The target is a bacterial DUF2185 domain-containing protein.

Target sequence: MEENKLIPFTDAPDTAVITCCHVTDDGAPVLYVSHDEDDGMWQFLCGGEHSEDEARIVSLRYIYELDHSVGLLKDMPCGSYAERESPAEEWIVNG

Starting nanobody binder (numbered sequentially, like the target): QVQLQESGGGLVQAGGSLRLSCAASGTISSSYLMGWYRQAPGKEREFVATIFSDIFTKYADSVKGRFTISRDNAKNTVYLQMNSLKPEDTAVYYCAVSQFGSEYFRRKPSYWGQGTQVTVSS

Structure prediction before any mutation:
């Protein structure tokens, strides 16, 4: 199976990405996405306030299967982030 | 406080392999990432690889398919297997421990090893 055909990101589907326990455990929607400059890691967060122990690491595939709308951000360059008010709203990309 | 000690560097011909080790002493929180950075003469230090929880890894594009990071939690040690080495891999390799920030989970290396020299001759 060709994994690039299953998700729109150029990163492999098993690539480590960061999320928060609110997304993984509490059903919170993804409202904040960043593509971090120093190590190229992606974050997919609930958009609320966090403490350090709320970080979770999952696969990119896990996040994409949870919320396909993150695929719209596949070309977001390192150092950029995107936010939205709800899953029904468009992403706003800031750099 | 965490102390990091790298080993395994040396001189190798292009196409060869080396395995770096990084032993950590002290207390490391489960929320920390361990990884490798490198710095060639006259260049900025750059990310090479990181590992979380033995199975989640991230690599710089320049080393994908050639380098493999792994971790032995019982020994509190991280390894970097470097295969198909090229002269452009010549650098001081640093082990680092990074912690997540609050609010946004930025990874800033908080602890660094002293570095181990890797030299790849053509």
């Amino acid at each position: 199976m060709e994994e690039n055909k299953l998700i729109p990101f150029t990163d492999a589907p098993d690539t480590a990405v960061i999320t928060c326990c609110h997304v993984t455990d509490d059903g919170a929607p993804v409202l904040y996405v960043s593509h971090d400059e120093d190590d190229g890691m992606w974050q997919f967060l609930c958009g609320g306030e966090h403490s350090e122990d709320e970080a979770r690491i999952v696969s990119l595939r896990y996040i994409y299967e949870l919320d396909h709308s993150v695929g719209l951000l596949k070309d977001m360059p390192c150092g950029s982030y995107a936010e939205r008010e709800s899953p029904a709203e468009e992403w706003i990309v800031n750099g | 406080q965490v102390q990091l000690q790298e080993s395994g560097g040396g001189l190798v011909q292009a196409g060869g392999s080396l395995r770096l080790s990084c032993a950590a002493s002290g207390t490391i929180s489960s929320s920390y990432l361990m990884g490798w950075y490198r710095q060639a003469p006259g260049k900025e230090r750059e990310f090479v690889a990181t590992i979380f929880s033995d199975i989640f890894t991230k690599y710089a594009d320049s080393v994908k398919g050639r380098f493999t990071i792994s971790r032995d939690n019982a020994k509190n040690t991280v390894y970097l297997q470097m295969n198909s080495l090229k002269p452009e891999d010549t650098a001081v390799y640093y082990c680092a421990v990074s912690q997540f920030g609050s609010e946004y989970f930025r990874r800033k290396p908080s602890y660094w090893g002293q570095g181990t020299q890797v030299t790849v001759s053509s």

All structures and binding outcomes here come from computation, and none has been measured.

Problem: The starting design is the first template. What does Tyr104Arg, in the binder's CDR3, do?

Solution: It is predicted to diminish binding greatly. Tyr104 rests against target Tyr32, and the arginine variant cannot be placed reliably. Losing a contact between aromatic rings may matter in this template, which stays unchanged.

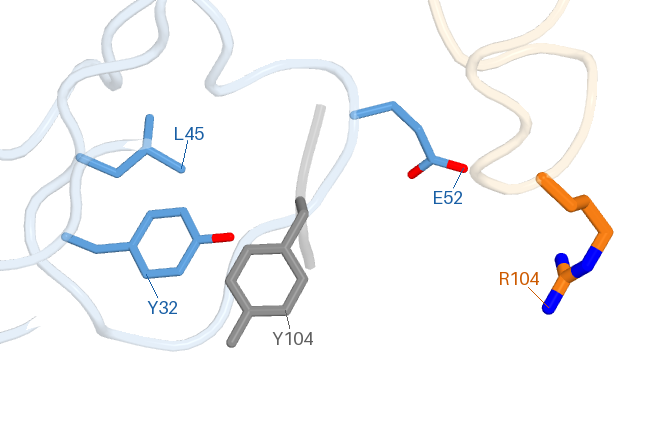
Tyr104Arg overlaid on the template's pose near target Tyr32, Leu45 and Glu52, with the old side chain gray, the new orange and target residues blue. The close-ups each come from a single predicted structure, whose polar contacts are dashed; the discussion ignores those that don't recur across predictions.

Problem: How does Tyr104Val fare at the same position?

Solution: It ranks lower, again with an uncertain binding arrangement. Valine is nonpolar but short, and perhaps cannot reach target Tyr32. Tyrosine stays.

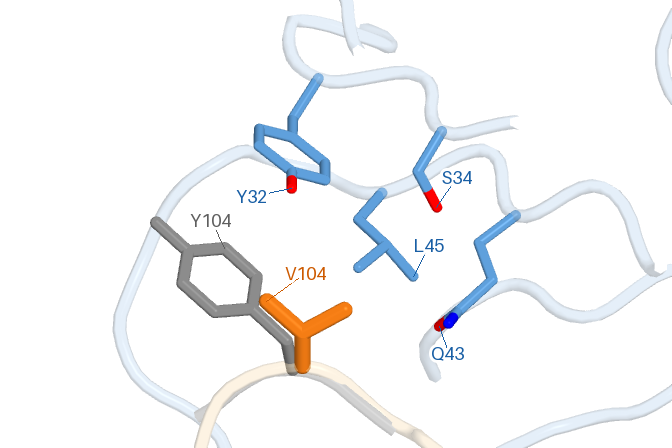
Tyr104Val near target Tyr32, Ser34, Gln43 and Leu45.

Problem: What follows from Lys58His in CDR2?

Solution: The modelled interaction gets stronger. Lys58 forms a salt bridge with target Asp11 and a hydrogen bond to the backbone of target Gly40. Histidine bonds to the backbone of target Asp39 instead, still lying against Gly40 and Met41, while binder Phe105 gains contact with target Glu52. A compact polar ring seems to suit this loop well enough to outweigh the lost salt bridge. His58 joins the template.

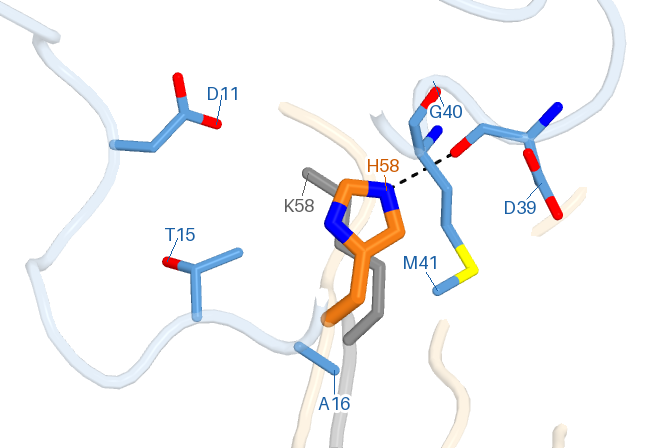
Lys58His with target Asp11, Thr15, Ala16, Asp39, Gly40 and Met41.

Problem: The next step is Glu103Ser in CDR3. What happens?

Solution: The prediction is essentially unchanged. Neither residue makes lasting contact with the target, which probably explains why removing the charge matters so little. The template keeps glutamate.

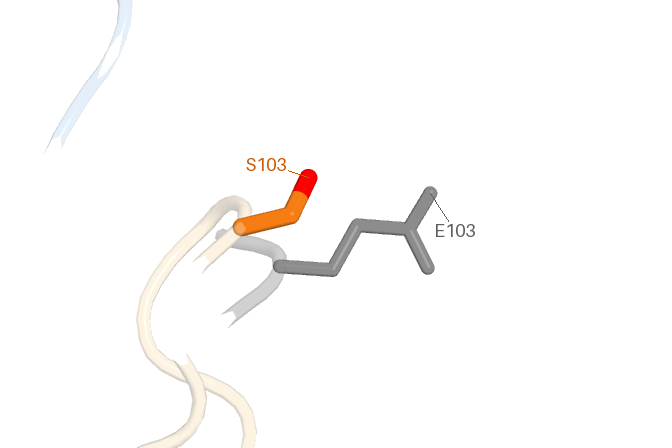
Glu103Ser, with no target residue close enough to draw.

Problem: What is the effect of Gly101Pro in CDR3?

Solution: It is expected to hurt badly. Gly101 only grazes target Glu52, yet with proline the complex cannot be modelled confidently. Proline restricts the backbone and removes its amide hydrogen, so it may disturb the loop's shape. It is dropped.

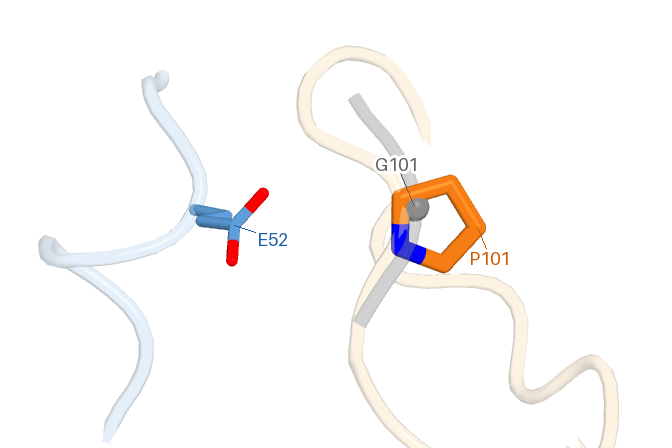
Gly101Pro beside target Glu52.

Problem: How does Gly101Pro/Phe105Tyr, both in CDR3, compare with the template?

Solution: It comes out far behind in the prediction, with no dependable pose. Phe105 normally nestles among target Ile18, Cys20, Leu45, His50, Glu52, Glu54 and Ala55. A hydroxyl could be awkward in this partly nonpolar pocket, but proline alone does similar damage, so tyrosine cannot be judged. Neither is kept.

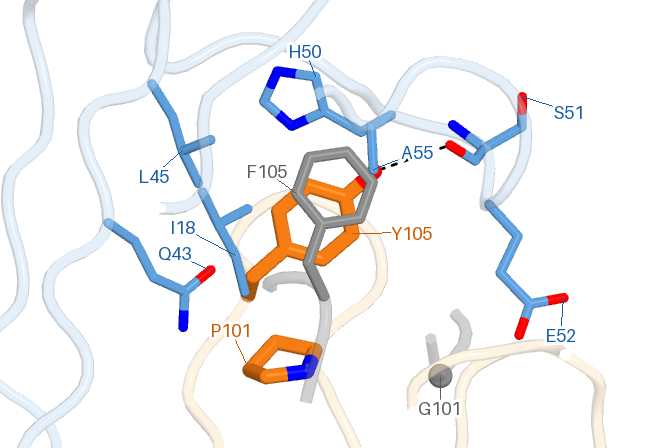
Gly101Pro/Phe105Tyr with target Ile18, Gln43, Leu45, His50, Ser51, Glu52 and Ala55.

Problem: What does Phe52Met/Phe100Tyr, spanning CDR2 and CDR3, do?

Solution: The modelled interaction gets weaker. Met52 retains the contact with target Ile57 and adds Ile18 and Met41. Tyr100 holds only target Ala55, whereas Phe100 also covers Ile18 and Ile57. Binder Phe105 gains a backbone hydrogen bond to target Gln43, but binder Thr57 loses its backbone pairing with target Ala16, and binder Arg107 packs less against target Asp36. Poorer coverage of the isoleucines by residue 100 may contribute, though the substitutions cannot be separated here. The template stands.

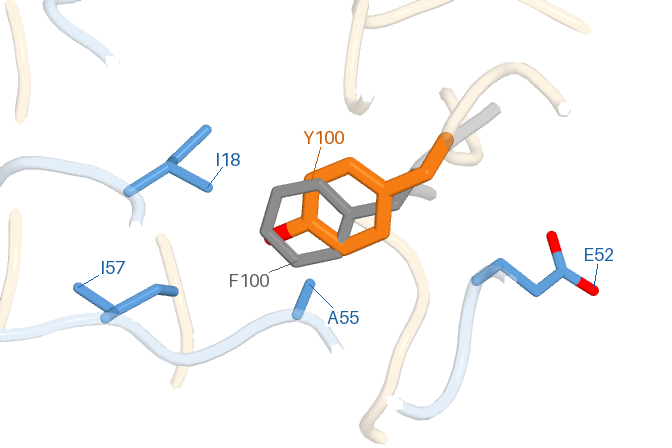
Phe100Tyr with target Ile18, Glu52, Ala55 and Ile57.

Problem: What is the outcome of Gly101Val/Arg106Ser in CDR3?

Solution: The pair is predicted to boost binding. Val101 skims target Glu52 just as glycine does, and residue 106 has no persistent target contact before or after. The contacts do not explain the gain, and neither substitution can take sole credit. Both enter the template.

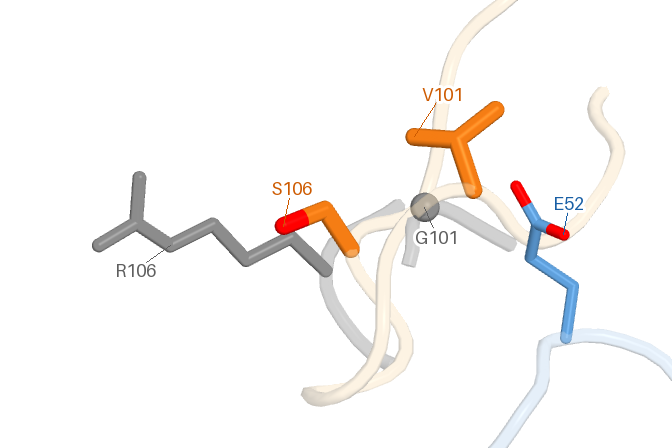
Gly101Val/Arg106Ser near target Glu52.

Problem: What does Glu103Ser do on this template?

Solution: It ranks about level. Glu103 now leans on target His50, and serine preserves that contact while adding a hydrogen bond through its own backbone. The extra bond brings no evident predicted benefit, and glutamate remains.

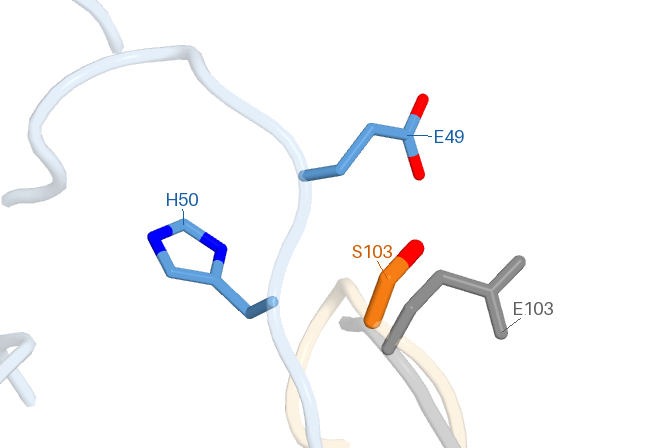
Glu103Ser beside target Glu49 and His50.

Problem: How does Phe52Met fare alone?

Solution: It is expected to hurt. Methionine touches target Met41 as well as Ile57, but a flexible chain may cover Ile57 less effectively than a flat ring. Reaching more residues need not mean fitting better. Phe52 stays.

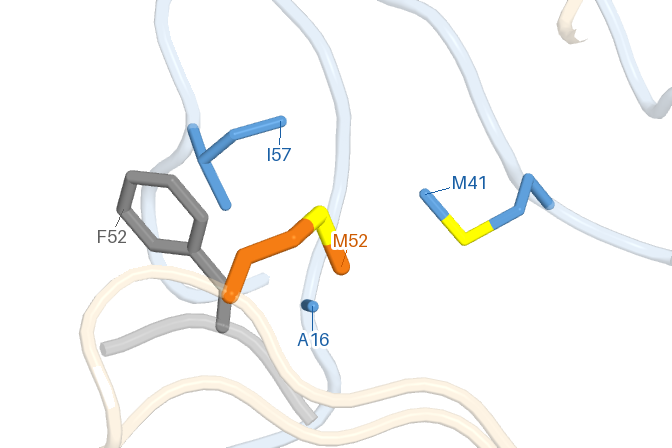
Phe52Met with target Ala16, Met41 and Ile57.

Problem: What follows from Thr50Val/Val101Lys, in CDR2 and CDR3?

Solution: This variant ranks far lower, and the binder shifts on the target. Residue 50 trades a glancing contact with target Met41 for one with Asp39, and Lys101 loses touch with target Glu52 despite their opposite charges. Binder Leu33 and Phe52 leave target Ile57, and binder Phe56 leaves target Val58. New contacts with target Ala55, Asp39 and Ser51 apparently cannot replace that nonpolar packing. Either substitution could be responsible, and both are discarded.

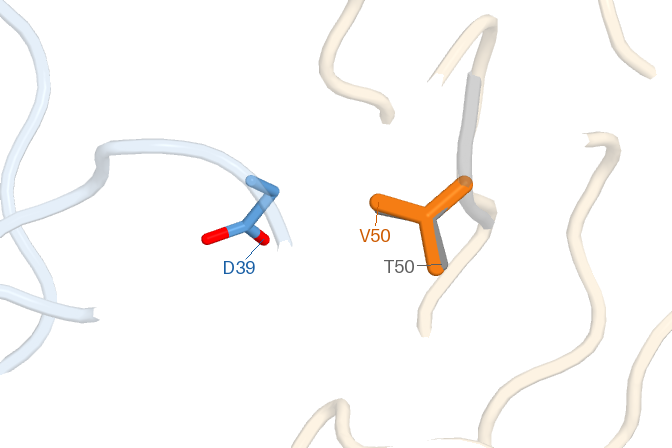
Thr50Val near target Asp39, with the old binder overlaid on the new pose.

Problem: What does Leu33Asn/Thr50Arg, in CDR1 and CDR2, do?

Solution: It comes out behind in the prediction. Arg50 makes a salt bridge with target Asp39 and binder Phe52 reaches target Met41, but Asn33 gives up leucine's contact with target Ile57, and binder His58 no longer rests on target Gly40. The lost packing may outweigh the new charge pair, though neither substitution is tested alone. The template is unchanged.

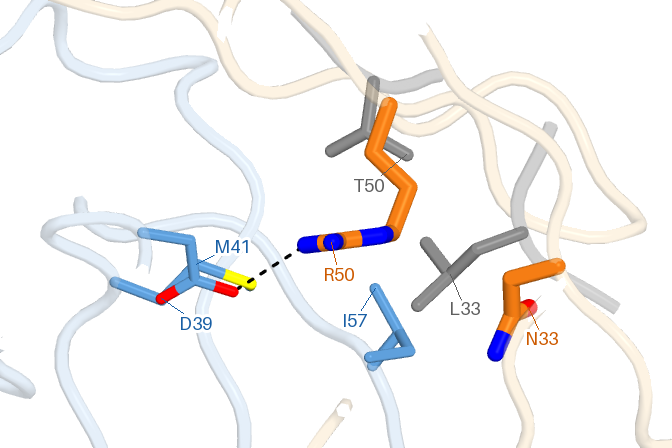
Leu33Asn/Thr50Arg with target Asp39, Met41 and Ile57.

Problem: How does His58Tyr/Phe105Leu, in CDR2 and CDR3, compare?

Solution: The modelled interaction gets much weaker, and no trustworthy pose emerges. In the template, His58 bonds to the backbone of target Asp39 and Met41, while Phe105 fills the pocket by target Leu45. Tyrosine may be too long for the first role, or leucine too small for the second. Neither is adopted.

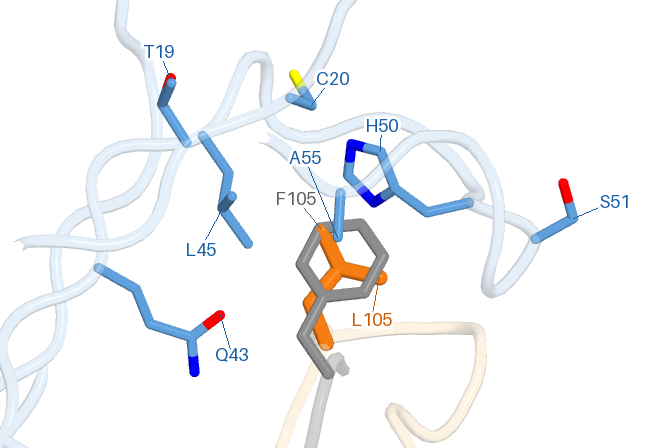
Phe105Leu with target Thr19, Cys20, Gln43, Leu45, His50, Ser51 and Ala55.

Problem: What is the effect of Phe52Tyr in CDR2?

Solution: Predicted binding holds about steady. Tyrosine lies against target Ile57 just as phenylalanine does. Together with the methionine result, this suggests that the ring matters and the hydroxyl is merely tolerated. The template keeps Phe52.

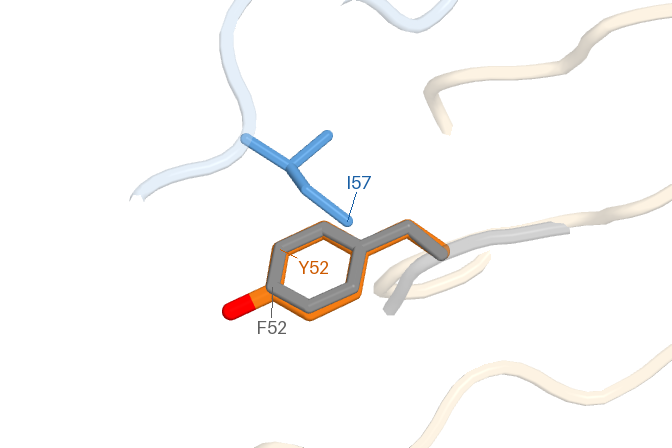
Phe52Tyr beside target Ile57.

Problem: What happens with Arg107Asp in CDR3?

Solution: It is predicted to diminish binding sharply, leaving the pose uncertain. Arg107 forms salt bridges with target Asp36 and Asp39 and lies against Ile18 and Met41. Aspartate is short and negative, so it probably sacrifices that packing and turns attraction into repulsion. Arginine stays.

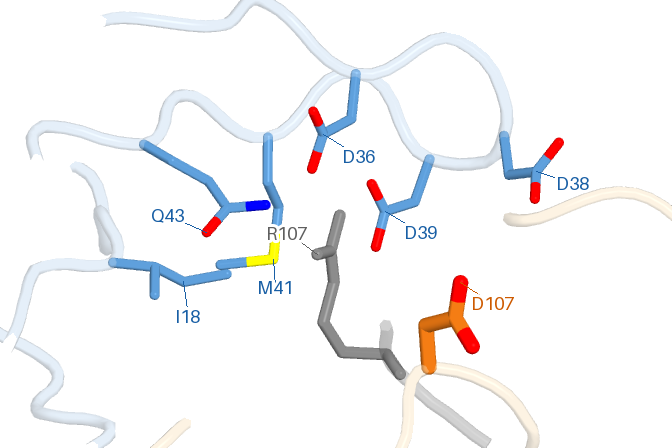
Arg107Asp overlaid on the template's pose, with target Ile18, Asp36, Asp38, Asp39, Met41 and Gln43.

Problem: What does Ser102Gly/Glu103Ser do in CDR3?

Solution: The pair is expected to help. Gly102 preserves the backbone hydrogen bond to target Glu52. Ser103 hydrogen-bonds with target His50, involving the backbone of each, and binder Tyr104 regains contact with target Tyr32. Since Glu103Ser alone makes little difference, the gain seems to need glycine, alone or with serine. Its flexibility may let the loop settle more closely. Both are carried forward.

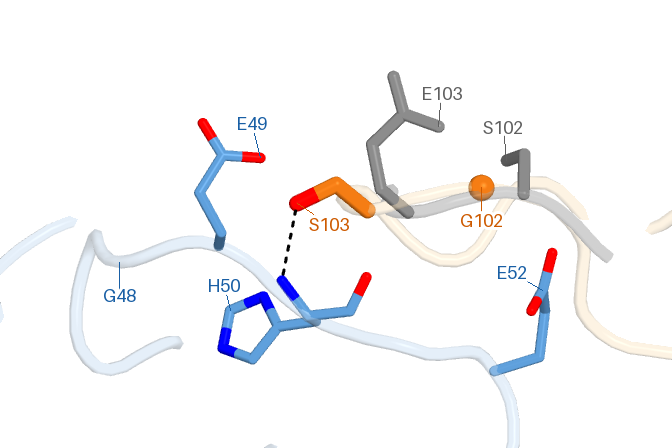
Ser102Gly/Glu103Ser with target Gly48, Glu49, His50 and Glu52.

Problem: How does Phe56Leu in CDR2 fare?

Solution: It comes out ahead in the prediction. Leucine keeps phenylalanine's contacts with target Ala16, Ile57, Val58 and Ser59 and adds Asp14. Binder His58 also gains a hydrogen bond to the backbone of target Gly40, and binder Ser103 settles against target His50. A smaller, branched nonpolar side chain may fit this surface more snugly. Leu56 joins the template.

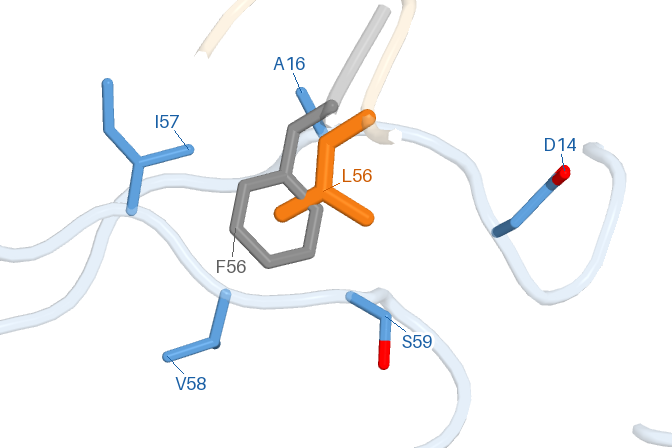
Phe56Leu with target Asp14, Ala16, Ile57, Val58 and Ser59.

Problem: What does Leu56Lys do at that position?

Solution: It ranks far lower. Lysine still touches target Ala16, Ile57 and Val58, but loses Ser59 and Asp14, forming no salt bridge with the latter. Binder Leu33 also leaves target Ile57, and binder Ser103 packs less against target His50. An unpaired charge probably sits poorly on this largely nonpolar patch. Leucine stays.

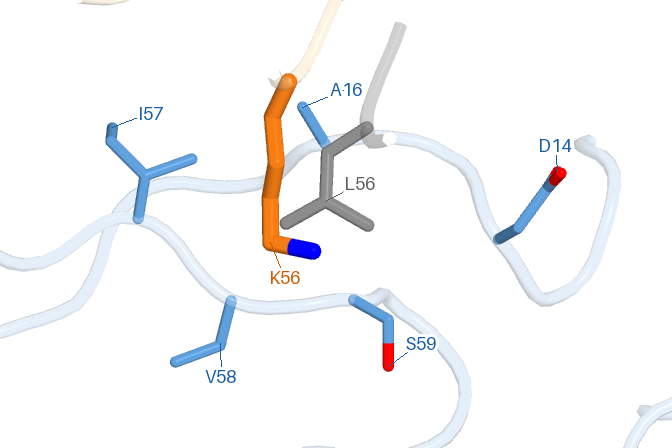
Leu56Lys with target Asp14, Ala16, Ile57, Val58 and Ser59.

Problem: What follows from Phe100Leu/Tyr104Arg in CDR3?

Solution: The prediction barely moves. Leu100 keeps target Ala55 and Ile57 but loses Ile18. Arg104 preserves both the contact with target Tyr32 and a backbone hydrogen bond to target Gln43. Binder Arg107 gains contact with target Met41, while Ser103 loses its packing against target His50. Given the first step, the cost of Arg104 seems to depend on its surroundings, whether the altered loop or Leu100. The template is retained.

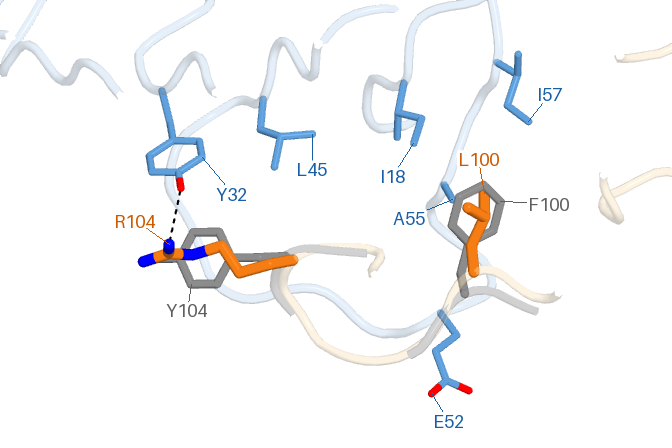
Phe100Leu/Tyr104Arg with target Ile18, Tyr32, Leu45, Glu52, Ala55 and Ile57.

The best design overall is Phe56Leu/Lys58His/Gly101Val/Ser102Gly/Glu103Ser/Arg106Ser. It ranks far higher than the start and has a confidently modelled interface.

Final sequence: QVQLQESGGGLVQAGGSLRLSCAASGTISSSYLMGWYRQAPGKEREFVATIFSDILTHYADSVKGRFTISRDNAKNTVYLQMNSLKPEDTAVYYCAVSQFVGSYFSRKPSYWGQGTQVTVSS

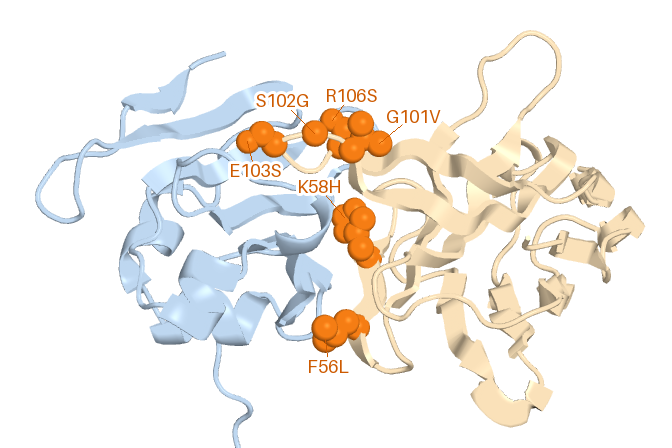
The final complex, with the target pale blue, the binder pale orange and side chains that differ from the start as orange spheres.

Against this target, the predictions favor nonpolar coverage of the surface around its Ala16, Ile18, Ala55, Ile57 and Val58. The binder supplies this with Leu33, an aromatic ring at 52, leucine at 56 and Phe100. Binder Phe105 occupies the neighboring pocket by target Cys20 and Leu45, though it is never varied alone.

For the target's acidic Asp36 and Asp39, the predictions favor a long, positive side chain, binder Arg107, with binder His58 bonding to the backbone from target Asp39 to Met41. They also favor small residues at binder 102 and 103 together, along target His50 and Glu52, and the pairing of binder Val101 with Ser106. Tyrosine is the most dependable choice at binder 104, facing target Tyr32.

The substitutions to avoid, by these predictions, are proline at binder 101, aspartate at 107, lysine at 56, methionine at 52 and valine at 104. An added salt bridge or hydrogen bond does not assure a predicted gain, especially when nonpolar packing is lost along with it.